# Tuning a minibinder against an NTP-binding protein

The target is an NTP-binding protein from Gammaproteobacteria.

Target sequence: MNGQFRAFEVRRNDPQTIAVVGDIDVHSVLLARREGEALLCEMEKACEVDLIDLGQAGSVVMSMLLCWMRLANAKSVELSIVNAPQRFSELCRASGLDRVLFGKRR

Starting binder sequence: NEPLYRLRQIIRSFARSIERAADSGDENVDSEDLIELAEEFFDFNSDRLDKMKEEAKSEEEKKEIEEVKKEAEEARKEVIKKLKENQ

Predicted structure:
Amino acid sequence: MNGQFRAFEVRRNDPQTIAVVGDIDVHSVLLARREGEALLCEMEKACEVDLIDLGQAGSVVMSMLLCWMRLANAKSVELSIVNAPQRFSELCRASGLDRVLFGKRR
Amino acid sequence: NEPLYRLRQIIRSFARSIERAADSGDENVDSEDLIELAEEFFDFNSDRLDKMKEEAKSEEEKKEIEEVKKEAEEARKEVIKKLKENQ
């Protein structure tokens, strides 16, 4: 069945880490957003979004991360992005998102 | 120039992607969720354009940034209008 294949995964790797894996486009970004928000609602203080395995991603993924940041701020959870692929990092830099999200390292 | 050109293209691409999703008839695409996604994008990039304008060193550069701001606001209006019509 065509609806059973997904090119992406959003999962909790650690109590404070959400991994975003695979390819996300405009048709899948809303489901990915919802899954990440559900995980974020279970977290306290901090959330690290790990993009080490992010595949194809465009500006809709940037907007998804902004939505997650808005939710995190409303819940007083500090959200940060780590390990973004260079192509996605460059996209974020053009919009200034890198200064807001890419401030932390481990 | 190069940063402004890149931002302009990102905004155009985003707007077209949202509009195509709205037109697709995909039952998994909720218009209210798309509106939220789009508003976050346009709000953030409007702030970026304002900061670029504050840092601009010439009136010509400020004018170019203002032209991109106007285009972005028109794209925002068109996207939101289309998404609300699908509600």
């Amino acid at each position: 069945m065509n609806g059973q294949f997904r090119a992406f995964e959003v999962r909790r790797n650690d109590p404070q880490t959400i991994a975003v894996v695979g390819d996300i486009d405009v048709h899948s970004v809303l489901l990915a957003r919802r899954e990440g928000e559900a995980l974020l609602c279970e977290m306290e203080k901090a959330c690290e979004v790990d993009l080490i395995d992010l595949g194809q991603a465009g500006s809709v993924v940037m907007s998804m991360l902004l939505c997650w940041m808005r939710l995190a701020n409303a819940k007083s959870v500090e959200l940060s992005i780590v390990n973004a692929p260079q192509r996605f990092s460059e996209l974020c830099r053009a919009s200034g998102l890198d200064r807001v999200l890419f401030g932390k390292r481990r | 120039n190069e940063p402004l050109y890149r931002l302009r293209q990102i905004i155009r691409s985003f707007a077209r992607s949202i509009e195509r999703a709205a037109d697709s008839g995909d039952e998994n695409v909720d218009s209210e969720d798309l509106i939220e996604l789009a508003e976050e994008f346009f709000d953030f990039n409007s702030d970026r354009l304002d900061k670029m304008k504050e840092e601009a060193k010439s009136e010509e550069e400020k004018k170019e940034i203002e032209e991109v701001k106007k285009e972005a606001e028109e794209a925002r209006k068109e996207v939101i209008k289309k998404l609300k019509e699908n509600q």

Every structure and binding outcome here is a computed prediction, and none has been measured.

## Design 1: L7F + F41A

In the starting binder, Leu7 on helix 1 rests on target Ser95, while Phe41 on helix 2 grazes target Ser59, Met62, Ser63 and Leu66. Does L7F + F41A gain or lose affinity compared with this parent sequence?

Prediction: It loses a great deal of computed affinity and is discarded. No reliable pose emerges, so contacts cannot show which change is responsible.

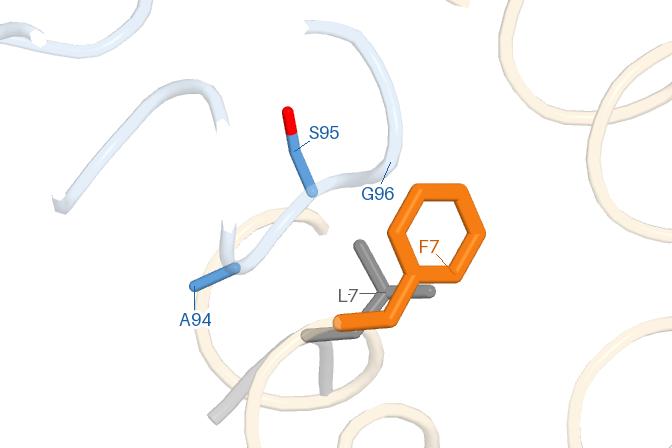
L7F beside target Ala94, Ser95 and Gly96, with the old side chain gray, the new one orange and target residues blue. In every panel, a dashed line is a polar contact in that particular model; the text follows the consensus of the predictions, so the two can differ.

## Design 2: L7M + F44E

Binder Leu7 lies against target Ser95, and Phe44 on helix 2 covers target Leu66, Ser95, Gly96, Leu97 and Val100. What does L7M + F44E do to affinity?

Prediction: It raises predicted affinity, and this design becomes the parent sequence. Met7 skims target Ala94 to Gly96, and Glu44 keeps only target Leu66. Binder Ile10 gains target Ser95 as binder Arg48 loses it, and binder Phe41 gains target Leu97. Removing the ring may let neighbors settle closer, though neither change is tested alone.

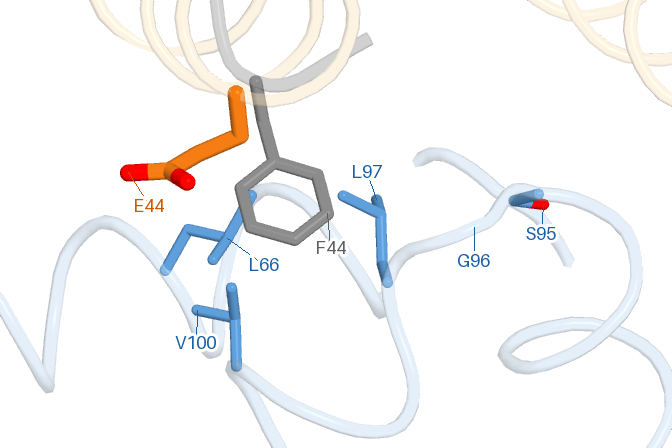
F44E with target Leu66, Ser95, Leu97 and Val100.

## Design 3: M7I + D26F

Binder Met7 lightly touches target Ala94 to Gly96, and the binder's loop residue Asp26 just reaches target His27. After M7I + D26F, does the binder bind more or less avidly?

Prediction: Far less avidly, as modelled, so the parent sequence stays. The binder cannot be placed with confidence, which leaves the cause open.

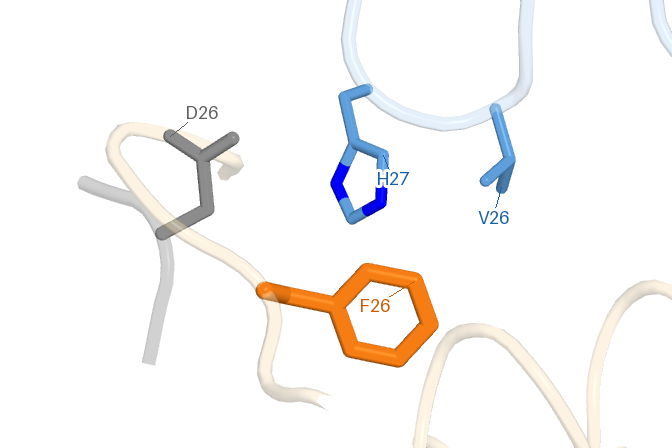
D26F with target Val26 and His27.

## Design 4: D26M + L37M

Binder Asp26 grazes target His27, while Leu37 on helix 2 nestles among target Leu30, Val60, Ser63 and Met64. Does D26M + L37M gain or lose affinity?

Prediction: It loses predicted affinity and is not kept. Met37 meets target Val29, Arg33, Ser63 and Cys67. Binder Met26 and Met7 settle on target His27 and Ser95 respectively, and binder Asp30 forms a salt bridge with target Arg34. These additions may not repay the loss of leucine's hydrophobic partners.

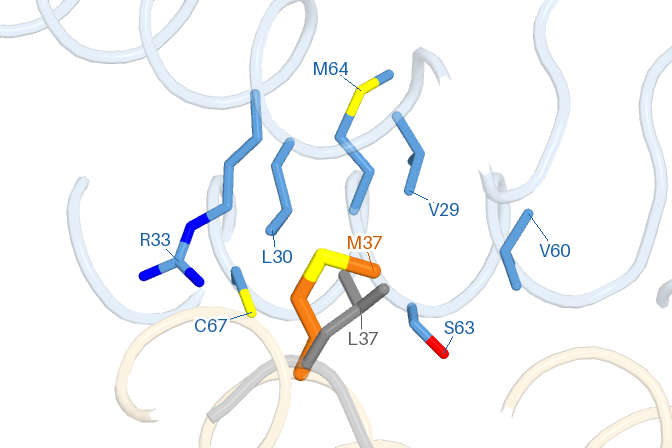
L37M among target Val29, Leu30, Val60, Ser63 and Met64.

## Design 5: F14L + L37V

Binder Phe14 on helix 1 lies over target Ser59 and Val60, and binder Leu37 contacts target Leu30, Val60, Ser63 and Met64. What does F14L + L37V do to affinity?

Prediction: It lowers computed affinity sharply, and the parent sequence stands. Leu14 keeps both partners, but Val37 holds only target Ser63, through packing and a backbone hydrogen bond. Valine is probably too short for this hydrophobic patch, although losing the ring at 14 may also matter.

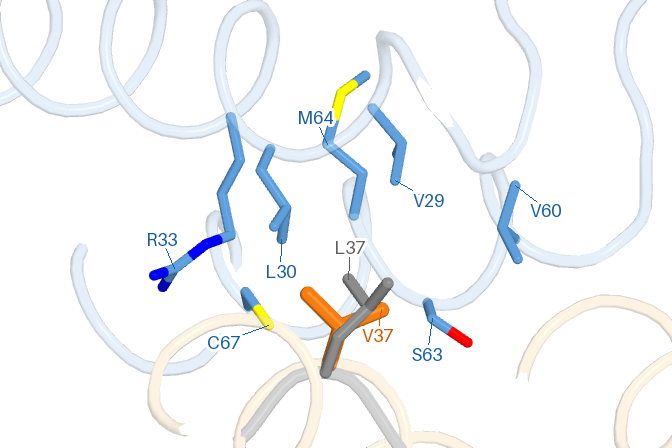
L37V among target Leu30, Val60, Ser63 and Met64.

## Design 6: V29M + E44M

The binder's loop residue Val29 brushes target Leu30, and its Glu44 leans on target Leu66. After V29M + E44M, is binding more or less avid?

Prediction: Apparently neither; modelled binding looks unchanged, and the parent sequence stays. Met29 reaches target His27, and Met44 keeps target Leu66. Position 44 therefore seems not to need a negative charge.

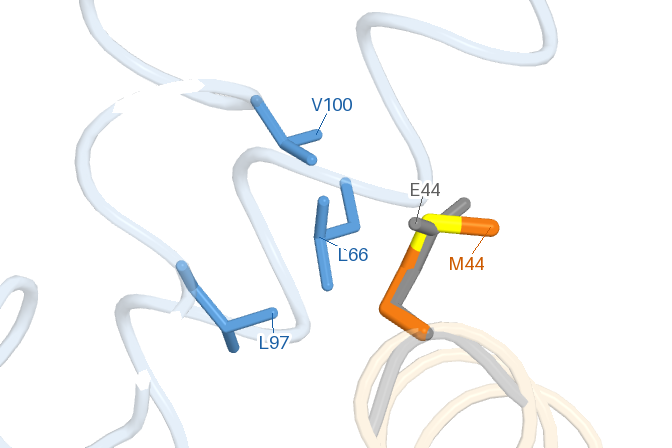
E44M with target Leu66, Leu97 and Val100.

## Design 7: D30N + D33E

Binder Asp30, in the loop, grazes target Leu30. Asp33 on helix 2 touches that leucine too, with a backbone hydrogen bond to target Arg33 and a salt bridge to target Arg34. Does D30N + D33E gain or lose affinity?

Prediction: Neither; predicted affinity is conserved, and the changes are dropped. Asn30 skims target Leu30 and Arg34. Glu33 loses the hydrogen bond but retains the packing and salt bridge, suggesting that either acid serves.

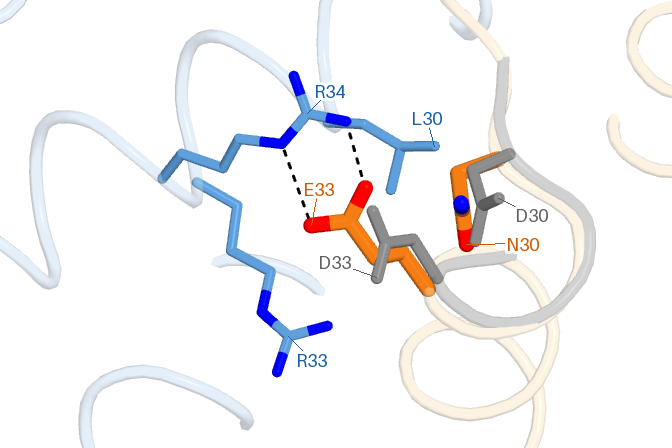
D30N and D33E with target Leu30, Arg33 and Arg34.

## Design 8: P3F + D26Y

Binder Pro3, early in helix 1, has only slight contact with target Ala94, as binder Asp26 has with target His27. What does P3F + D26Y do to affinity?

Prediction: Nothing meaningful; computed affinity holds steady, and the parent sequence remains. Phe3 rests on target Ala94, Tyr26 finds no lasting partner, and binder Asn45 hydrogen-bonds to the backbone of target Ser95. The changed positions may be too peripheral to add much.

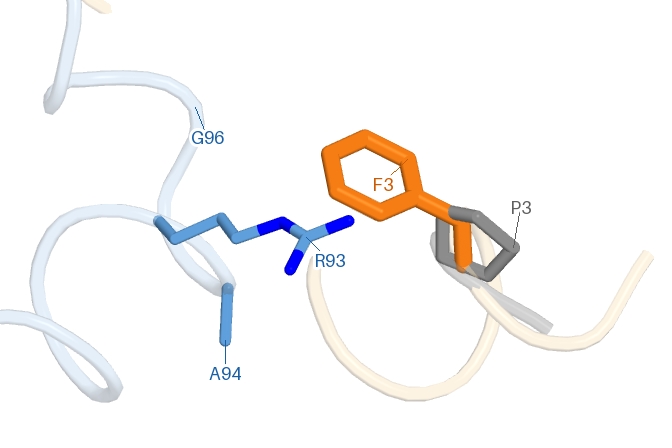
P3F with target Arg93, Ala94 and Gly96.

## Design 9: N28L + N45Y

The binder's loop residue Asn28 brushes target Leu30, and Asn45 on helix 2 just reaches target Ser95 and Leu97. After N28L + N45Y, does the binder bind more or less avidly?

Prediction: Less avidly, as modelled, so neither change is kept. Leu28 stays marginal, while Tyr45 presses on target Ser95 and Leu97 and hydrogen-bonds to the serine's backbone. Binder Phe41 and Glu44 gain contacts, but binder Arg48 leaves target Gly96. The contacts do not clearly explain the decline.

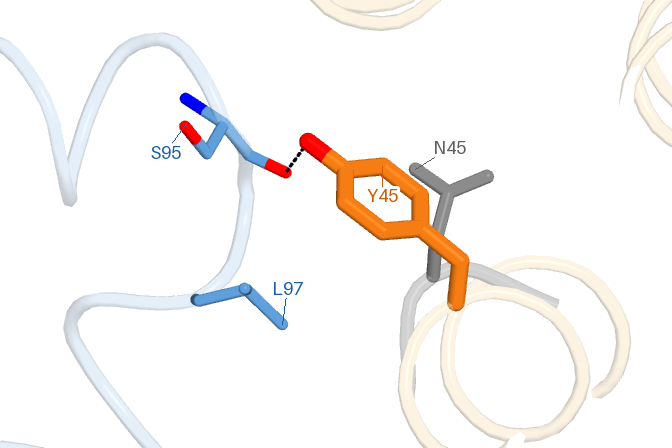
N45Y with target Ser95 and Leu97.

## Design 10: F14L + E44Y

Binder Phe14 covers target Ser59 and Val60, and binder Glu44 touches target Leu66. Does F14L + E44Y gain or lose affinity?

Prediction: It loses much of its predicted affinity and is discarded. Leu14 keeps the same partners, while Tyr44 meets target Leu66, Leu97 and Val100 and hydrogen-bonds to the backbone of target Gly96. Contacts alone do not explain this. F14L also appears in design 5, making it a suspect, but a ring at 44 may be costly too.

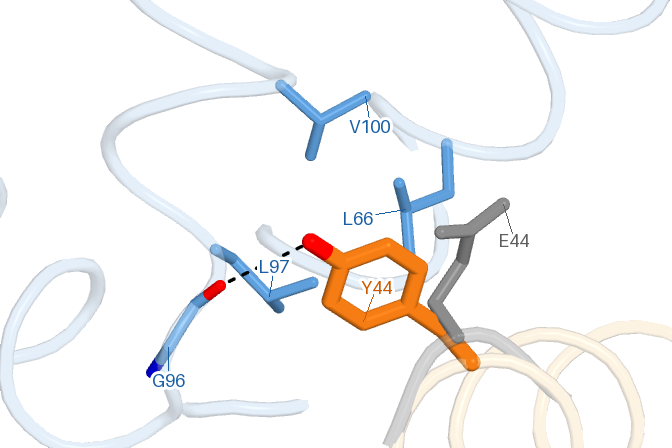
E44Y with target Leu66, Gly96, Leu97 and Val100.

## Design 11: I10F + F14W

On the binder's helix 1, Ile10 fits against target Leu91, Ala94 and Ser95, and Phe14 against target Ser59 and Val60. What does I10F + F14W do to affinity?

Prediction: It lowers modelled affinity greatly, and the parent sequence stays. The pose shifts, bringing Phe10 onto target Ser59, Met62, Ser95 and Leu97, while Trp14 adds hydrogen bonds to target Ser59 and Ser63. Despite gains elsewhere, binder Asp33, Glu36 and Leu37 lose contacts with target Leu30, Arg33 and Ser63 respectively. The larger side chains plausibly lever helix 2 out of position.

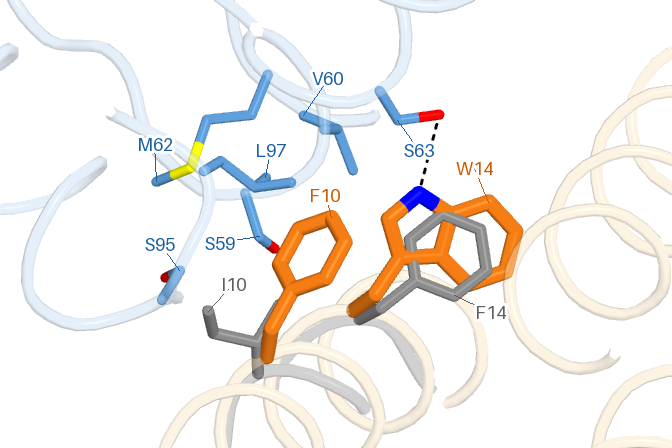
I10F and F14W with target Ser59, Met62, Ser63 and Ser95, the old binder laid onto the new pose.

## Design 12: F14H + A21F

Binder Phe14 sits on target Ser59 and Val60, and Ala21, further along helix 1, on target Val26. After F14H + A21F, is binding more or less avid?

Prediction: Apparently neither; computed binding is about the same, and the changes are dropped. His14 keeps both partners and hydrogen-bonds to target Ser59, while Phe21 spans target Val26 and His27. Among other adjustments, binder Leu37 trades target Met64 for Val29. A flat ring of modest size may be what suits position 14.

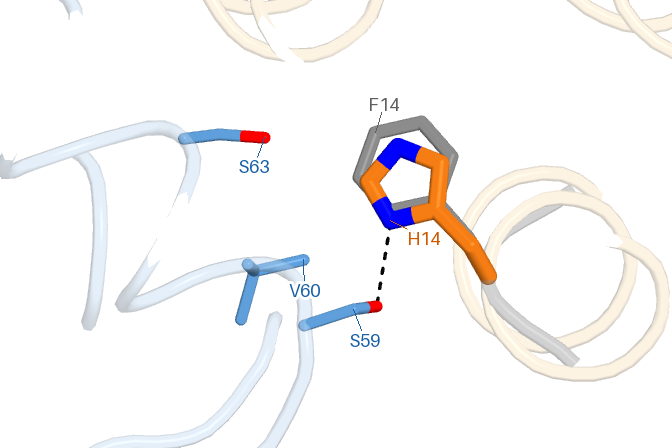
F14H with target Ser59, Val60 and Ser63.

## Design 13: D26Y + L37Y

Binder Asp26 skims target His27, and binder Leu37 sits among target Leu30, Val60, Ser63 and Met64. Does D26Y + L37Y gain or lose affinity?

Prediction: It suffers a large loss of predicted affinity and is not kept. In a shifted pose, Tyr26 meets target Val26, and Tyr37 hydrogen-bonds to target Ser63 and the Met64 backbone. Binder Ile10 loses target Leu91 and Ala94, and binder Asp33 loses target Leu30. Since D26Y is tolerated in design 8, bulk at 37 is the likelier cause.

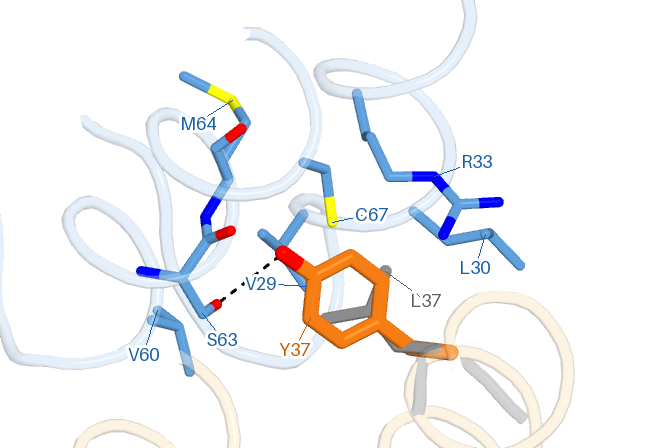
L37Y with target Leu30, Ser63, Met64 and Cys67, the old binder laid onto the new pose.

## Design 14: E40A + N45I

Binder Glu40 on helix 2 lies against target Cys67 and Arg70, forming a salt bridge with the latter. Binder Asn45 grazes target Ser95 and Leu97. What does E40A + N45I do to affinity?

Prediction: It raises computed affinity, and this design becomes the parent sequence. Ala40 still touches target Arg70, whose salt bridge passes to binder Asp43, and Ile45 packs against target Leu97. Binder Met7 and Glu36 gain packing on target Ser95 and Arg33 respectively. The pair may work by adding hydrophobic contact while the arginine stays paired, though neither change is isolated.

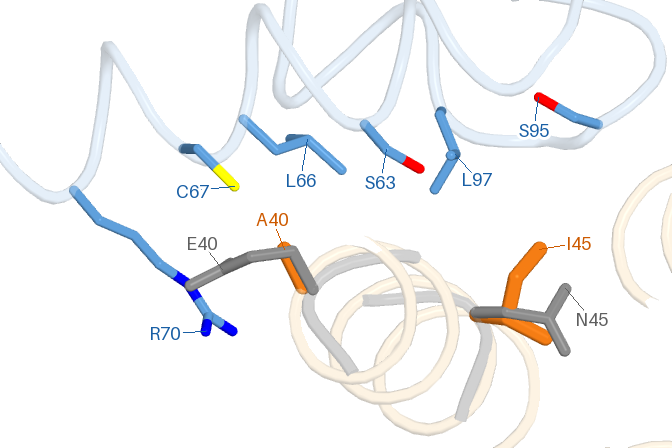
E40A and N45I with target Cys67, Arg70, Ser95 and Leu97.

## Design 15: S17Q + D33E

Binder Ser17 on helix 1 rests on target Val26, and binder Asp33 engages target Leu30, Arg33 and Arg34. After S17Q + D33E, does the binder bind more or less avidly?

Prediction: Neither, it seems; modelled binding is level, so the parent sequence stays. Gln17 only brushes target Val26, Ser59 and Val60, while Glu33 keeps target Leu30 and the Arg34 salt bridge. Close packing at 17 appears dispensable.

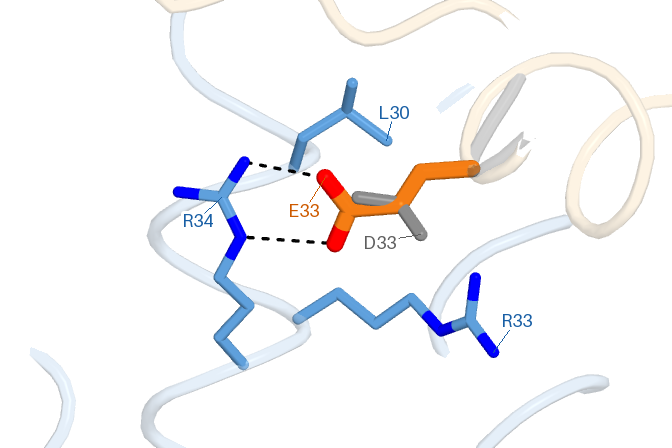
D33E with target Leu30, Arg33 and Arg34.

## Design 16: M7R + E44A

Binder Met7 lies on target Ser95, and binder Glu44 on target Leu66. Does M7R + E44A gain or lose affinity?

Prediction: Neither; expected affinity is conserved, and the changes are dropped. Both contacts persist, and Arg7 adds a hydrogen bond to the backbone of target Ser95. A long, flexible side chain seems to suit position 7, and a methyl group may suffice at 44.

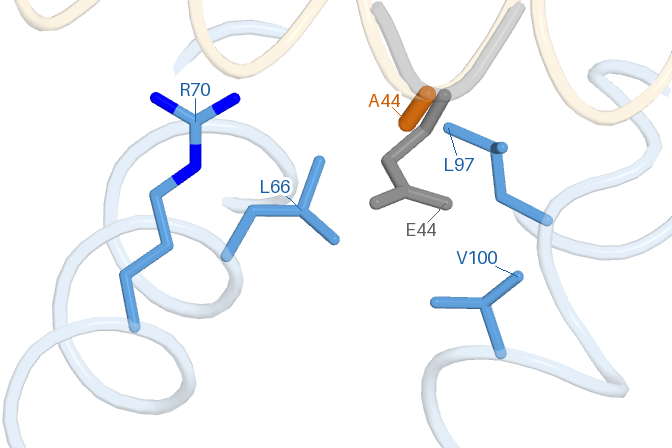
E44A with target Leu66, Arg70, Leu97 and Val100.

## Design 17: D33E + E44A

Binder Asp33 contacts target Leu30, Arg33 and Arg34, while binder Glu44 touches target Leu66. What does D33E + E44A do to affinity?

Prediction: Nothing meaningful; predicted affinity holds steady, and the parent sequence remains. Glu33 preserves the packing and salt bridge, and Ala44 meets target Leu66 and Leu97. Changes tolerated in other pairings appear compatible together.

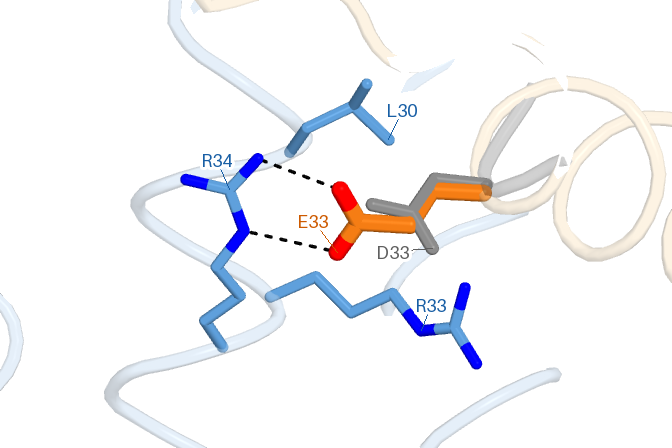
D33E beside target Leu30, Arg33 and Arg34.

## Design 18: D33E + E67D

Binder Asp33 faces target Leu30, Arg33 and Arg34, whereas binder Glu67 on helix 3 has no stable target contact. After D33E + E67D, is binding more or less avid?

Prediction: Apparently neither; computed binding looks unchanged, and neither change is kept. Glu33 again pairs with target Arg34, and Asp67 stays off the interface, so preserving charge probably leaves little altered.

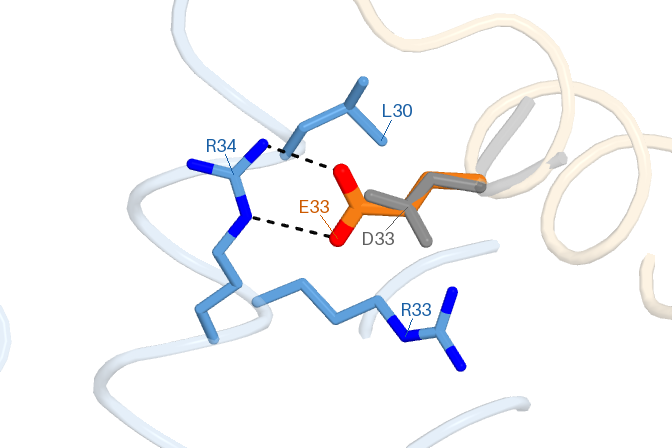
D33E facing target Leu30, Arg33 and Arg34.

## Design 19: A21Y + A40D

Binder Ala21 touches target Val26, and binder Ala40 touches target Arg70. Does A21Y + A40D gain or lose affinity?

Prediction: It loses predicted affinity heavily and is discarded. There is no dependable pose to explain why. Position 21 accepts a ring in design 12, which casts some suspicion on Asp40, but charge alone is an unlikely cause because earlier parent sequences carry Glu40.

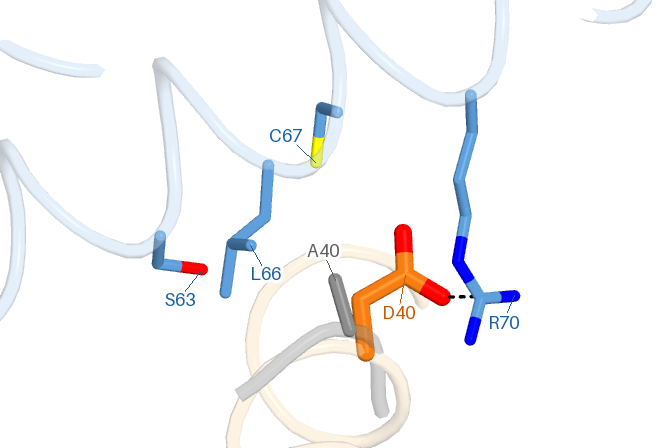
A40D with target Ser63, Leu66, Cys67 and Arg70.

## What the predictions favor

The best design overall is design 14, which carries L7M + E40A + F44E + N45I. It has a confidently modelled interface and is predicted to bind better than the start.

Final sequence: NEPLYRMRQIIRSFARSIERAADSGDENVDSEDLIELAEAFFDEISDRLDKMKEEAKSEEEKKEIEEVKKEAEEARKEVIKKLKENQ

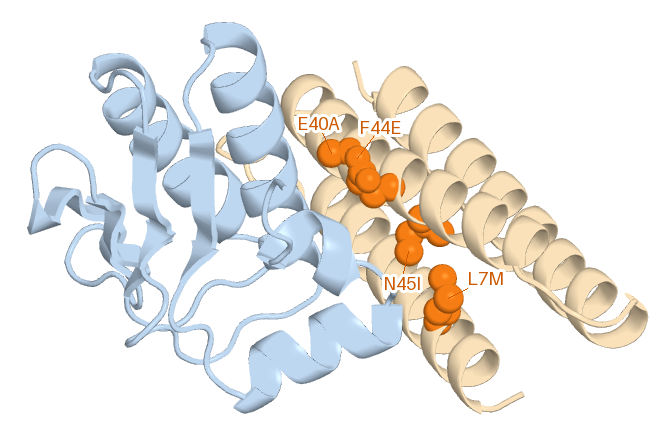
The whole final complex, with the target pale blue, the binder pale orange and side chains that differ from the start as orange spheres.

The predictions favor an interface carried by two binder helices, though paired changes make each preference an inference. On helix 1, they favor Ile10 against target Leu91, Ala94 and Ser95, and a modest ring, Phe or His, at 14 over target Ser59 and Val60. Position 7 suits a flexible Met or Arg beside target Ser95.

On helix 2, they favor an acid at 33 for target Arg34, and leucine at 37 for the patch around target Leu30 and Met64. Binder Ala40 with Ile45 does well, leaving binder Asp43 to pair with target Arg70 while binder Phe41 and Ile45 cover target Leu97. Position 44 accepts Glu, Met or Ala against target Leu66.

The predictions argue against replacing binder Leu37, placing leucine at 14, enlarging 10 and 14 together, or putting aromatic rings at 44 or 45. The pairs L7F + F41A, M7I + D26F and A21Y + A40D also fare badly, and loop changes bring no evident benefit. Side chains that fit without displacing the helices are favored over those that merely add contacts.